Scientist: The target is mycobacterial ribosomal RNA small subunit methyltransferase G: MTQPLDDAASAIFGPRLELAQCYADWLGTAGVERGLLGPREVDRLWERHVLNSAVIGELLDHGERVVDIGSGAGLPALPLAIARHDLQVVLLEPMLRRVEFLQEVVTDLGLAVEVVRGRAEERSVRERLGGSDAAVSRAVAALDKLAKWSMPLLKREGRMLAIKRGASSR

The starting design is an 82-residue minibinder: MKLEKLFKLMKLIKNDYIIIIPPKKGDSKDPDKPGKDNPIPMEVIAIDAKGLSIKKGKANDYEEAEKIAEELIKEIEEEEKK

Co-folded model of the target and the binder:
């Protein structure tokens, strides 16, 4: 990790930087082994996944309830939760094997993060997770689909944050 | 929204980001059906940390926002070839 990346990590995670490293280790080992992350990403975990996920915390107010839709490997919400312990983070993921990974990470790191297996379209999910302040996603799906998933989970003044990376982050 | 701190952190990471910020749910008559008949103003923000700039575009629906995001990505890629 370069000096500017070390500075960013310190500014974002502060005393939780060691915990963020533990998450990066999960991504680079079990995350790759379980097909959640490509092997070529291992050399770029911090700049492509950990740091750029956590910086979206600057768009979130203190104590907000945040749902990560289709969380996969826990991006962006696990770096967020590590950096911002004031946030009430929920990971929504329909696939059992991904939920198992997320739960293992959450348990190992001692995070107060809820992992929910389900799809945003399900009535039970909307009843359980409705009223969130923000829905976050690394926008791999079309925005209209992300909006259909997000809006039923948000309170009236809630918003969606859809994030794409530029080419230089490849 | 505090874009200044976000921009400073993005400069340290040296990654370019495109952030799509639709309006809040309550700003739309039909928040589940954005589109031409129910326009919802959106801001697409690209942070070109290598060029030390913020690029912005506005869209009135998700399809337009996606096109603007693609255009901003292409602009960043073209600048990197210089």

Where does it sit?

Colleague: All structures and binding effects here are computed, not measured. The binder's first helix lies against target Leu51, Val55, Glu58 and Leu59. Its first strand pairs with the backbone of target Ala162 and Lys164, and its second helix meets target Leu143, Asp144 and Ala147.

Scientist: The first candidate has M1F and L12F. Binder Met1 touches target Leu59, and Leu12, in the first helix, touches target Asp7 and Ala8. If built, would it beat the starting design?

Colleague: Probably not; they are predicted to be even. Phe1 keeps target Leu59, while Phe12 trades target Asp7 for Pro4. The rings seem to add little, so both are dropped.

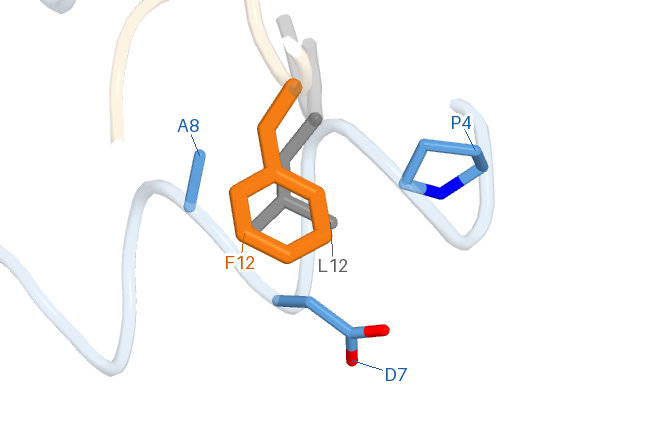
L12F beside target Pro4, Asp7 and Ala8, with the old side chain gray, the new one orange and target residues blue. Dashes in these pictures mark polar contacts in a single prediction; some don't hold up in repeat predictions, and the text doesn't count them.

Scientist: Next are M1Y and E66F. Met1 rests on target Leu59. Second-helix Glu66 hydrogen-bonds to target Leu143's backbone and forms a salt bridge with Lys164. Do they bring stronger binding?

Colleague: No, predicted binding matches the start. Tyr1 keeps its contact, and Phe66 lies against target Leu143, Asp144 and Ala147, but binder Tyr62 loses the latter two. New packing may merely offset the losses.

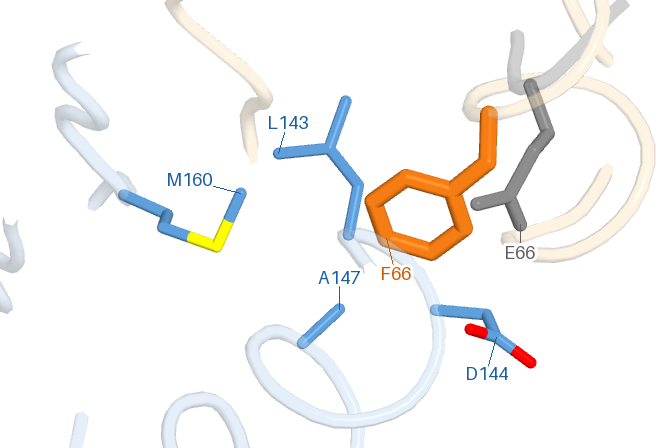
E66F, with the old binder overlaid on the new pose, near target Leu143, Asp144, Ala147 and Met160.

Scientist: First-helix Leu6 contacts target Val55, Glu58 and Leu59, and loop residue Pro31 grazes target Met151. What do L6A and P31A do to binding?

Colleague: Nothing notable is predicted. Ala6 reaches only target Glu58, Ala31 has no lasting contact, and binder Lys5 loses its salt bridge. The contacts don't explain this tolerance.

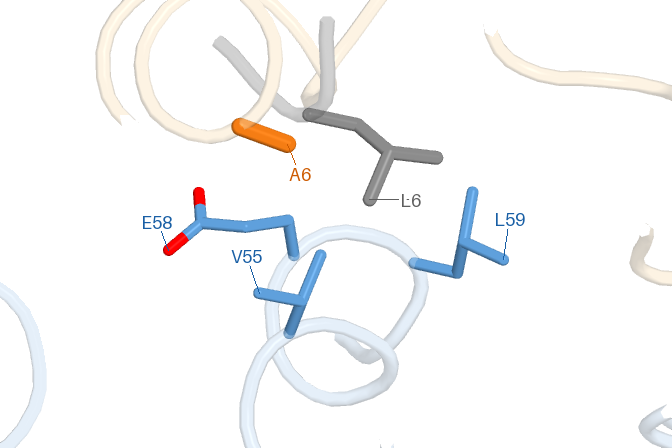
L6A beside target Val55, Glu58 and Leu59.

Scientist: How would you categorise I40L, at a binder loop position with no stable target contact?

Colleague: Affinity-neutral, as modelled. Leucine stays off the target too, and contacts gained elsewhere bring no clear benefit.

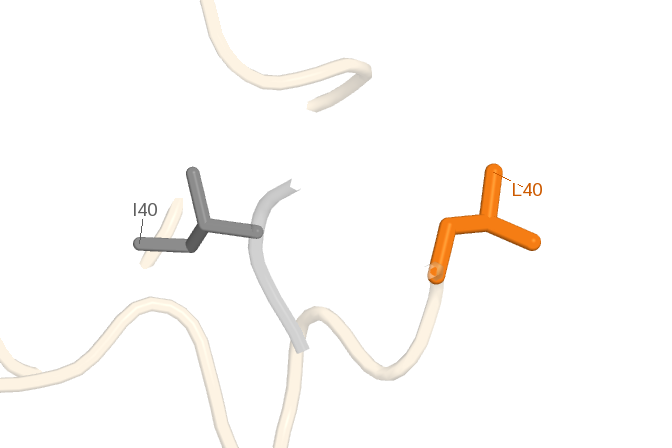
I40L in overlaid poses, with no target residue near enough to draw.

Scientist: First-strand Ile19 brushes target Leu59 and Ala162, while second-helix Tyr62 sits against target Leu143, Asp144 and Ala147. Do I19E and Y62F make a better binder?

Colleague: No, a worse one is predicted, with no reliable placement on the target. A charge near hydrophobic surface may be costly, or the tyrosine hydroxyl may matter; this pair can't separate them.

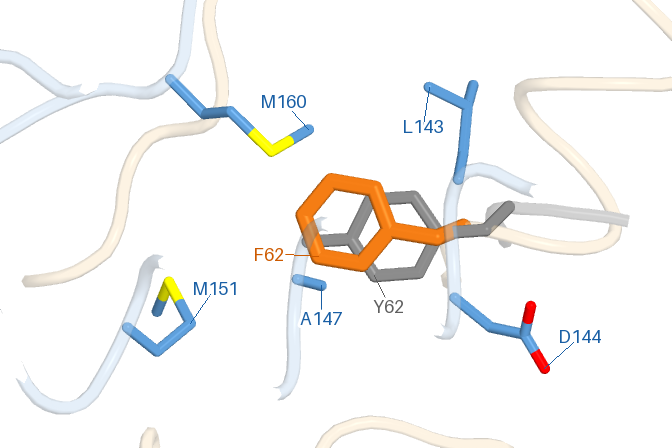
Y62F with target Leu143, Asp144, Ala147, Met151 and Met160.

Scientist: First-helix Leu3 only skims target Leu59. Would an L3G candidate beat the start?

Colleague: Probably not; expect a tie. Glycine makes no lasting contact, but there seems little to lose. The start remains the best design so far.

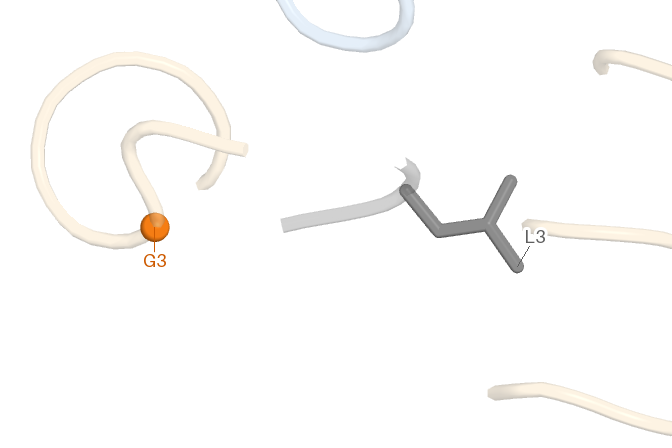
L3G in overlaid poses, with no target residue within drawing range.

Scientist: Met10, in the same helix, leans on target Val55. Does M10L bring stronger binding?

Colleague: Yes, stronger binding is predicted, and the change is kept. Leu10 only grazes target Val55, but binder Tyr17 now reaches that residue, Gly26 gains a hydrogen bond to target Arg156, and Asp32 meets target Lys148. The benefit may be indirect, through how the binder settles.

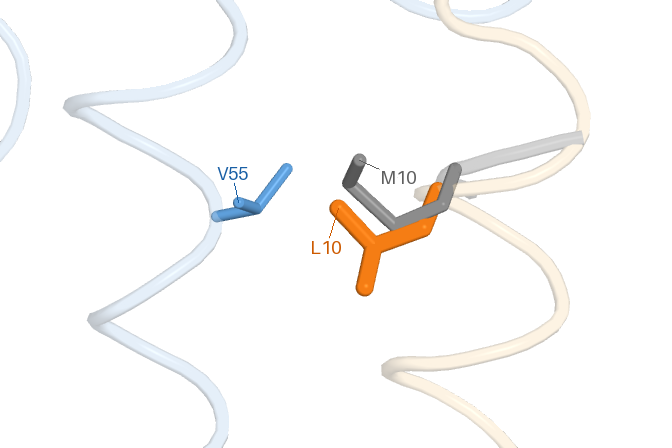
M10L beside target Val55.

Scientist: Neither first-strand Pro23 nor loop residue Ala49 steadily touches the target. What do P23K and A49G do to binding?

Colleague: They greatly strengthen predicted binding, and both carry forward. The pose shifts. Lys23 lies against target Met151 and Leu154, hydrogen-bonds to their backbones, and pairs its own backbone with target Gly158. Lysine offers a backbone NH that proline lacks, plus an amine suited to carbonyls at a helix end. That makes it the likelier cause, though Gly49, still off the target, could contribute.

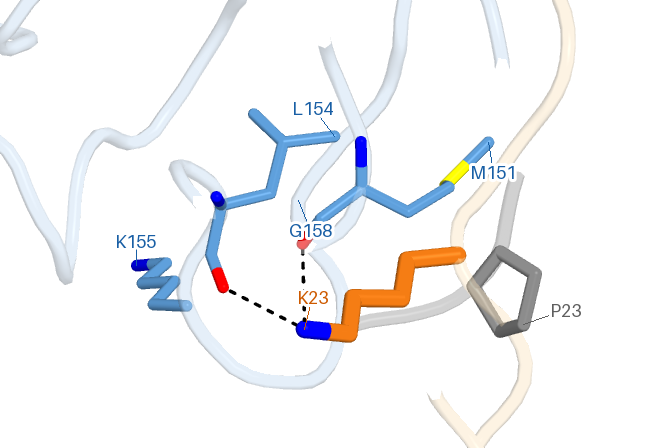
P23K in overlaid poses, with target Met151, Leu154, Lys155 and Gly158.

Scientist: In the binder's loops, Asn15 now touches target Asn52, and Lys25 touches target Arg156 and Glu157. How would you classify N15D with K25N?

Colleague: Affinity-reducing, by prediction. Asp15 makes a backbone hydrogen bond with target Gly166, while Asn25 keeps only target Arg156. Removing a positive charge beside target Glu157 may hurt, though either change could be responsible.

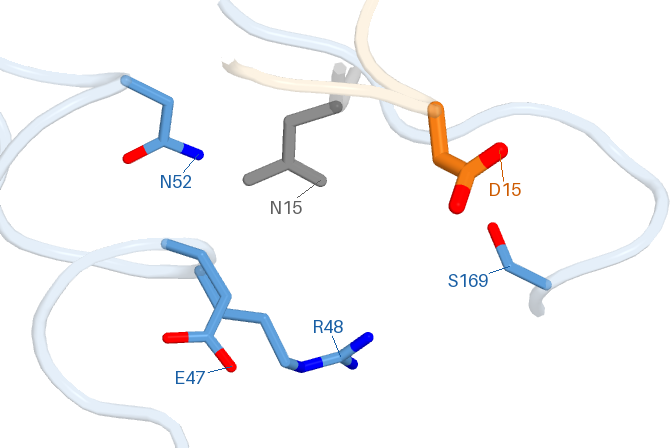
N15D with target Glu47, Arg48, Asn52 and Ser169.

Scientist: First-strand Tyr17 pairs with target Lys164's backbone and touches Gly166. Does Y17L, with K25L at the lysine beside target Arg156 and Glu157, improve the binder?

Colleague: No, it is expected to bind worse. Leu17 keeps the backbone bond but leaves target Gly166, and Leu25 loses target Glu157. Both candidates replacing Lys25 lose that contact, which is suggestive, but neither isolates it.

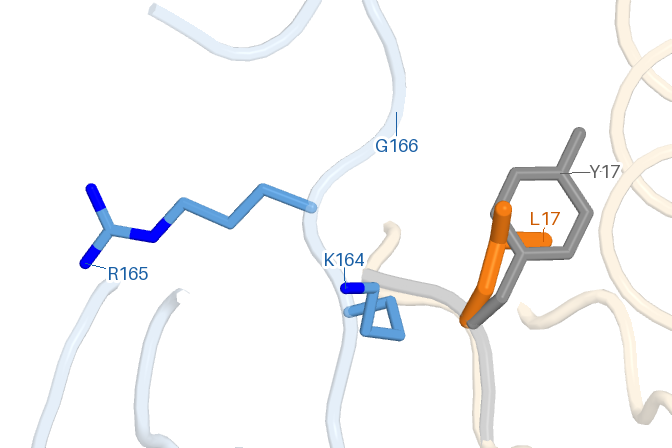
Y17L beside target Lys164, Arg165 and Gly166.

Scientist: Along that strand, Ile18 contacts target Ile56 and Leu59, and Ile21 contacts target Leu143, Met151 and Met160. Would I18L with I21V beat the best design so far?

Colleague: Probably not; they are computed to be level. Leu18 loses target Leu59 and Val21 loses target Leu143, but the backbone bond to target Met160 survives. Similar hydrophobic residues apparently suffice.

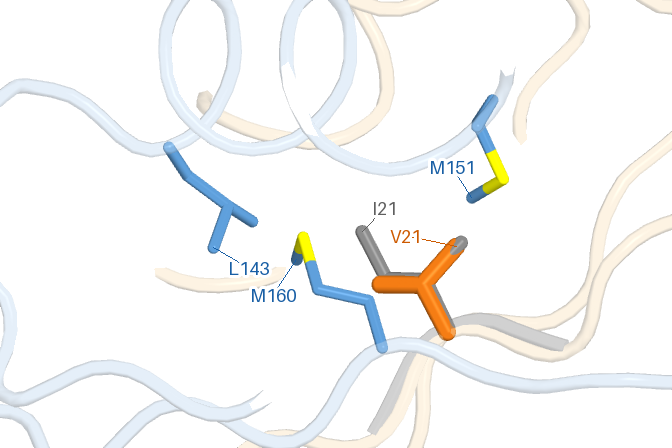
I21V with target Leu143, Met151 and Met160.

Scientist: Asp16, in the loop before that strand, rests against target Ile163 and Arg165. Does D16S strengthen binding?

Colleague: No, modelled binding weakens. Ser16 only brushes target Asn52, Ile163 and Lys164. Being short and neutral, it probably can't replace a carboxylate beside the target's positive Arg165.

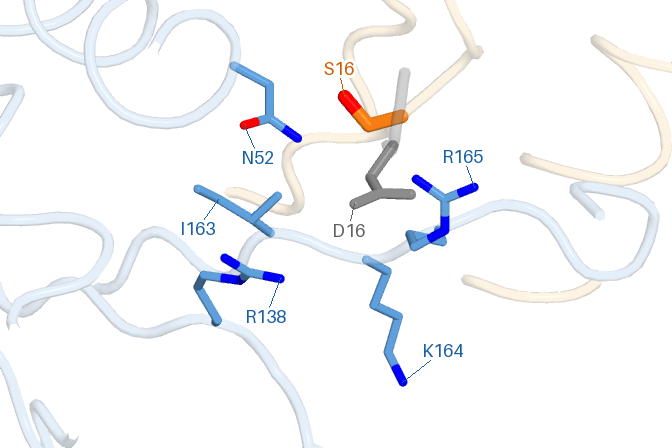
D16S with target Asn52, Arg138, Ile163, Lys164 and Arg165.

Scientist: Binder Leu10 now sits on target Val55, while loop residue Asp32 has no stable contact. What do L10A and D32E do?

Colleague: Predicted binding holds steady, so neither is kept. Neither new residue engages the target, but the pose shifts, and binder Asn15 and Tyr17 hydrogen-bond to target Asn52, perhaps compensating for lost packing.

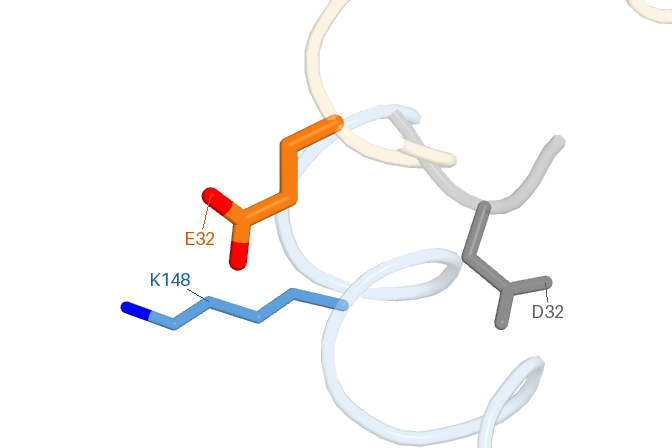
D32E in overlaid poses, with target Lys148.

Scientist: First-strand Pro22 lightly touches target Met151, Gly158 and Arg159; second-helix Ile68 has no lasting contact. Which category fits P22V with I68V?

Colleague: Affinity-enhancing, as predicted, and both are kept. Val22 lies against target Glu157 and Arg159, and binder Lys24 gains a salt bridge to that glutamate. Valine suits a strand better than proline, a plausible cause, although Val68, still off the target, may help indirectly.

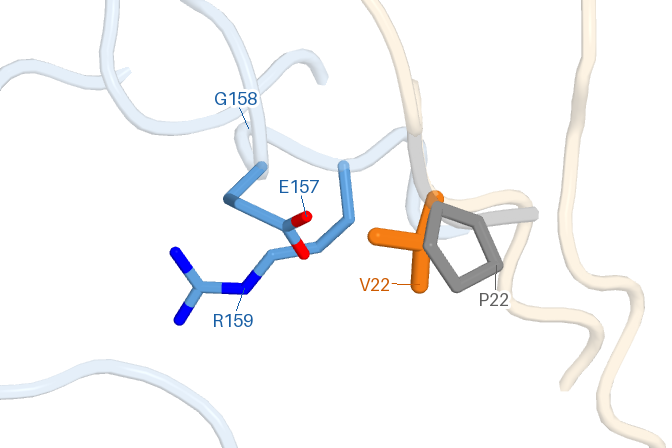
P22V beside target Glu157, Gly158 and Arg159.

Scientist: Binder Ile18 touches target Ile56, and second-helix Glu77 skims target Gly166, Ala167 and Ser168. Do I18M and E77A make a better binder?

Colleague: No, it is predicted to be no different. Met18 pairs with target Lys164's backbone, Ala77 makes no stable contact, and binder Asn15 swaps target Asn52 for Glu47. The exchanges seem to cancel.

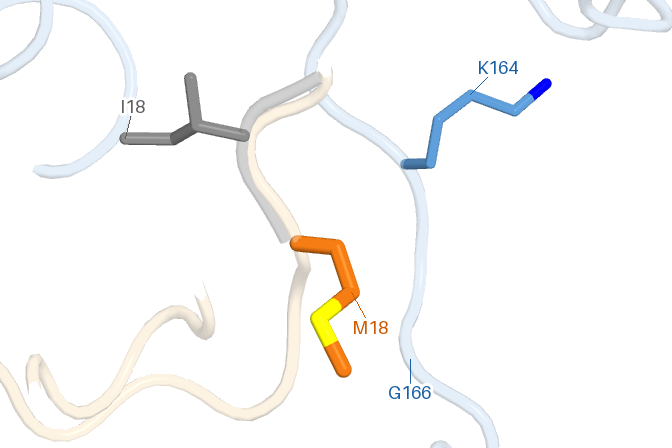
I18M in overlaid poses, with target Lys164 and Gly166.

Scientist: Binder Lys23 hydrogen-bonds to the backbones of target Met151, Leu154, Glu157 and Gly158. If built, would K23Y beat the best design so far?

Colleague: Probably not; it is expected to fall short. The pose shifts, and Tyr23 touches target Met151 and Met160, pairing with the latter's backbone. A bulky ring presumably can't reproduce the amine's bonds at the helix end.

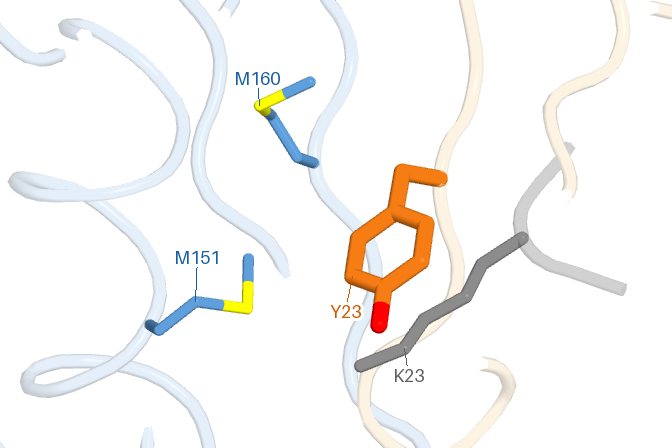
K23Y in overlaid poses, with target Met151 and Met160.

Scientist: In the second helix, Tyr62 contacts target Asp144, Ala147, Lys148 and Met151, while Glu66 touches target Leu143 and the like-charged Asp144. Do Y62R and E66L bring stronger binding?

Colleague: No, computed binding weakens. Arg62 loses target Met151, Leu66 touches only target Leu143, and binder Lys24 loses its salt bridge. Replacing a ring with a positive charge near target Lys148 may outweigh any relief of repulsion, though neither change is isolated.

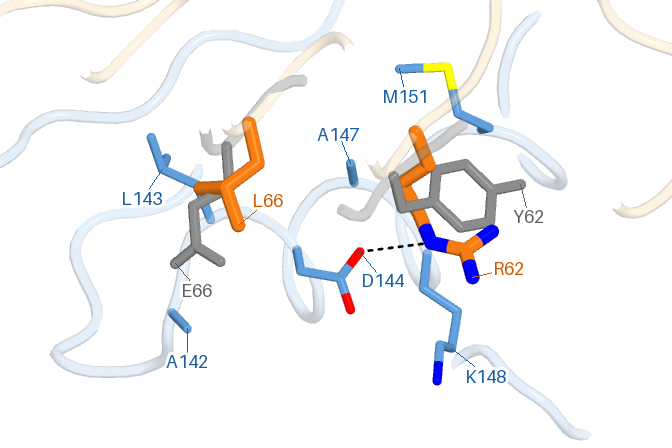
Y62R and E66L with target Ala142, Leu143, Asp144, Ala147, Lys148 and Met151.

Scientist: Which design is best overall?

Colleague: The one carrying M10L, P22V, P23K, A49G and I68V, predicted to bind far better than the start: MKLEKLFKLLKLIKNDYIIIIVKKKGDSKDPDKPGKDNPIPMEVIAIDGKGLSIKKGKANDYEEAEKVAEELIKEIEEEEKK

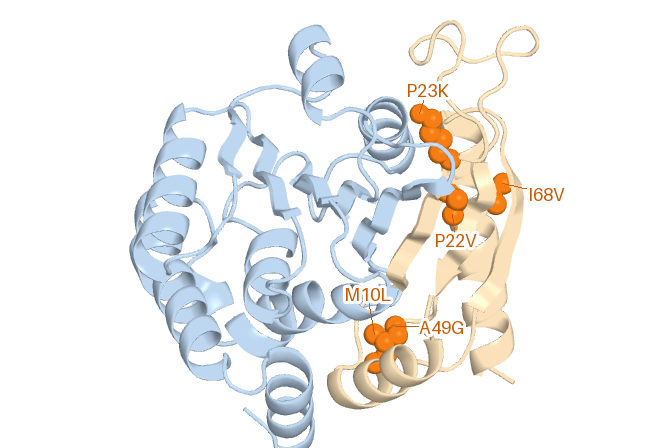
The final complex, with the target pale blue, the binder pale orange and side chains that differ from the start as orange spheres.

Scientist: What does this target want from a binder?

Colleague: The predictions favor a hydrophobic strand whose positions 17, 19 and 21 pair with the backbone of target Lys164, Ala162 and Met160. They favor ending it with valine at 22 and lysine at 23 instead of prolines, the lysine bonding to target Met151 and Leu154. Complementary charges flank the strand: binder Asp16 by target Arg165, and binder Lys24 by target Glu157.

The binder's first helix supplies leucines and isoleucine around target Ala8 and Val55, with some tolerance for trimming, and its Tyr62 covers target Ala147 and Met151. Added aromatics at 1, 12 and 66 show no predicted gain. The predictions disfavor serine at 16 and tyrosine at 23. Less certainly, since those changes come in pairs, they also disfavor a negative charge at 15 or 19 and replacing binder Tyr17, Lys25 or Tyr62.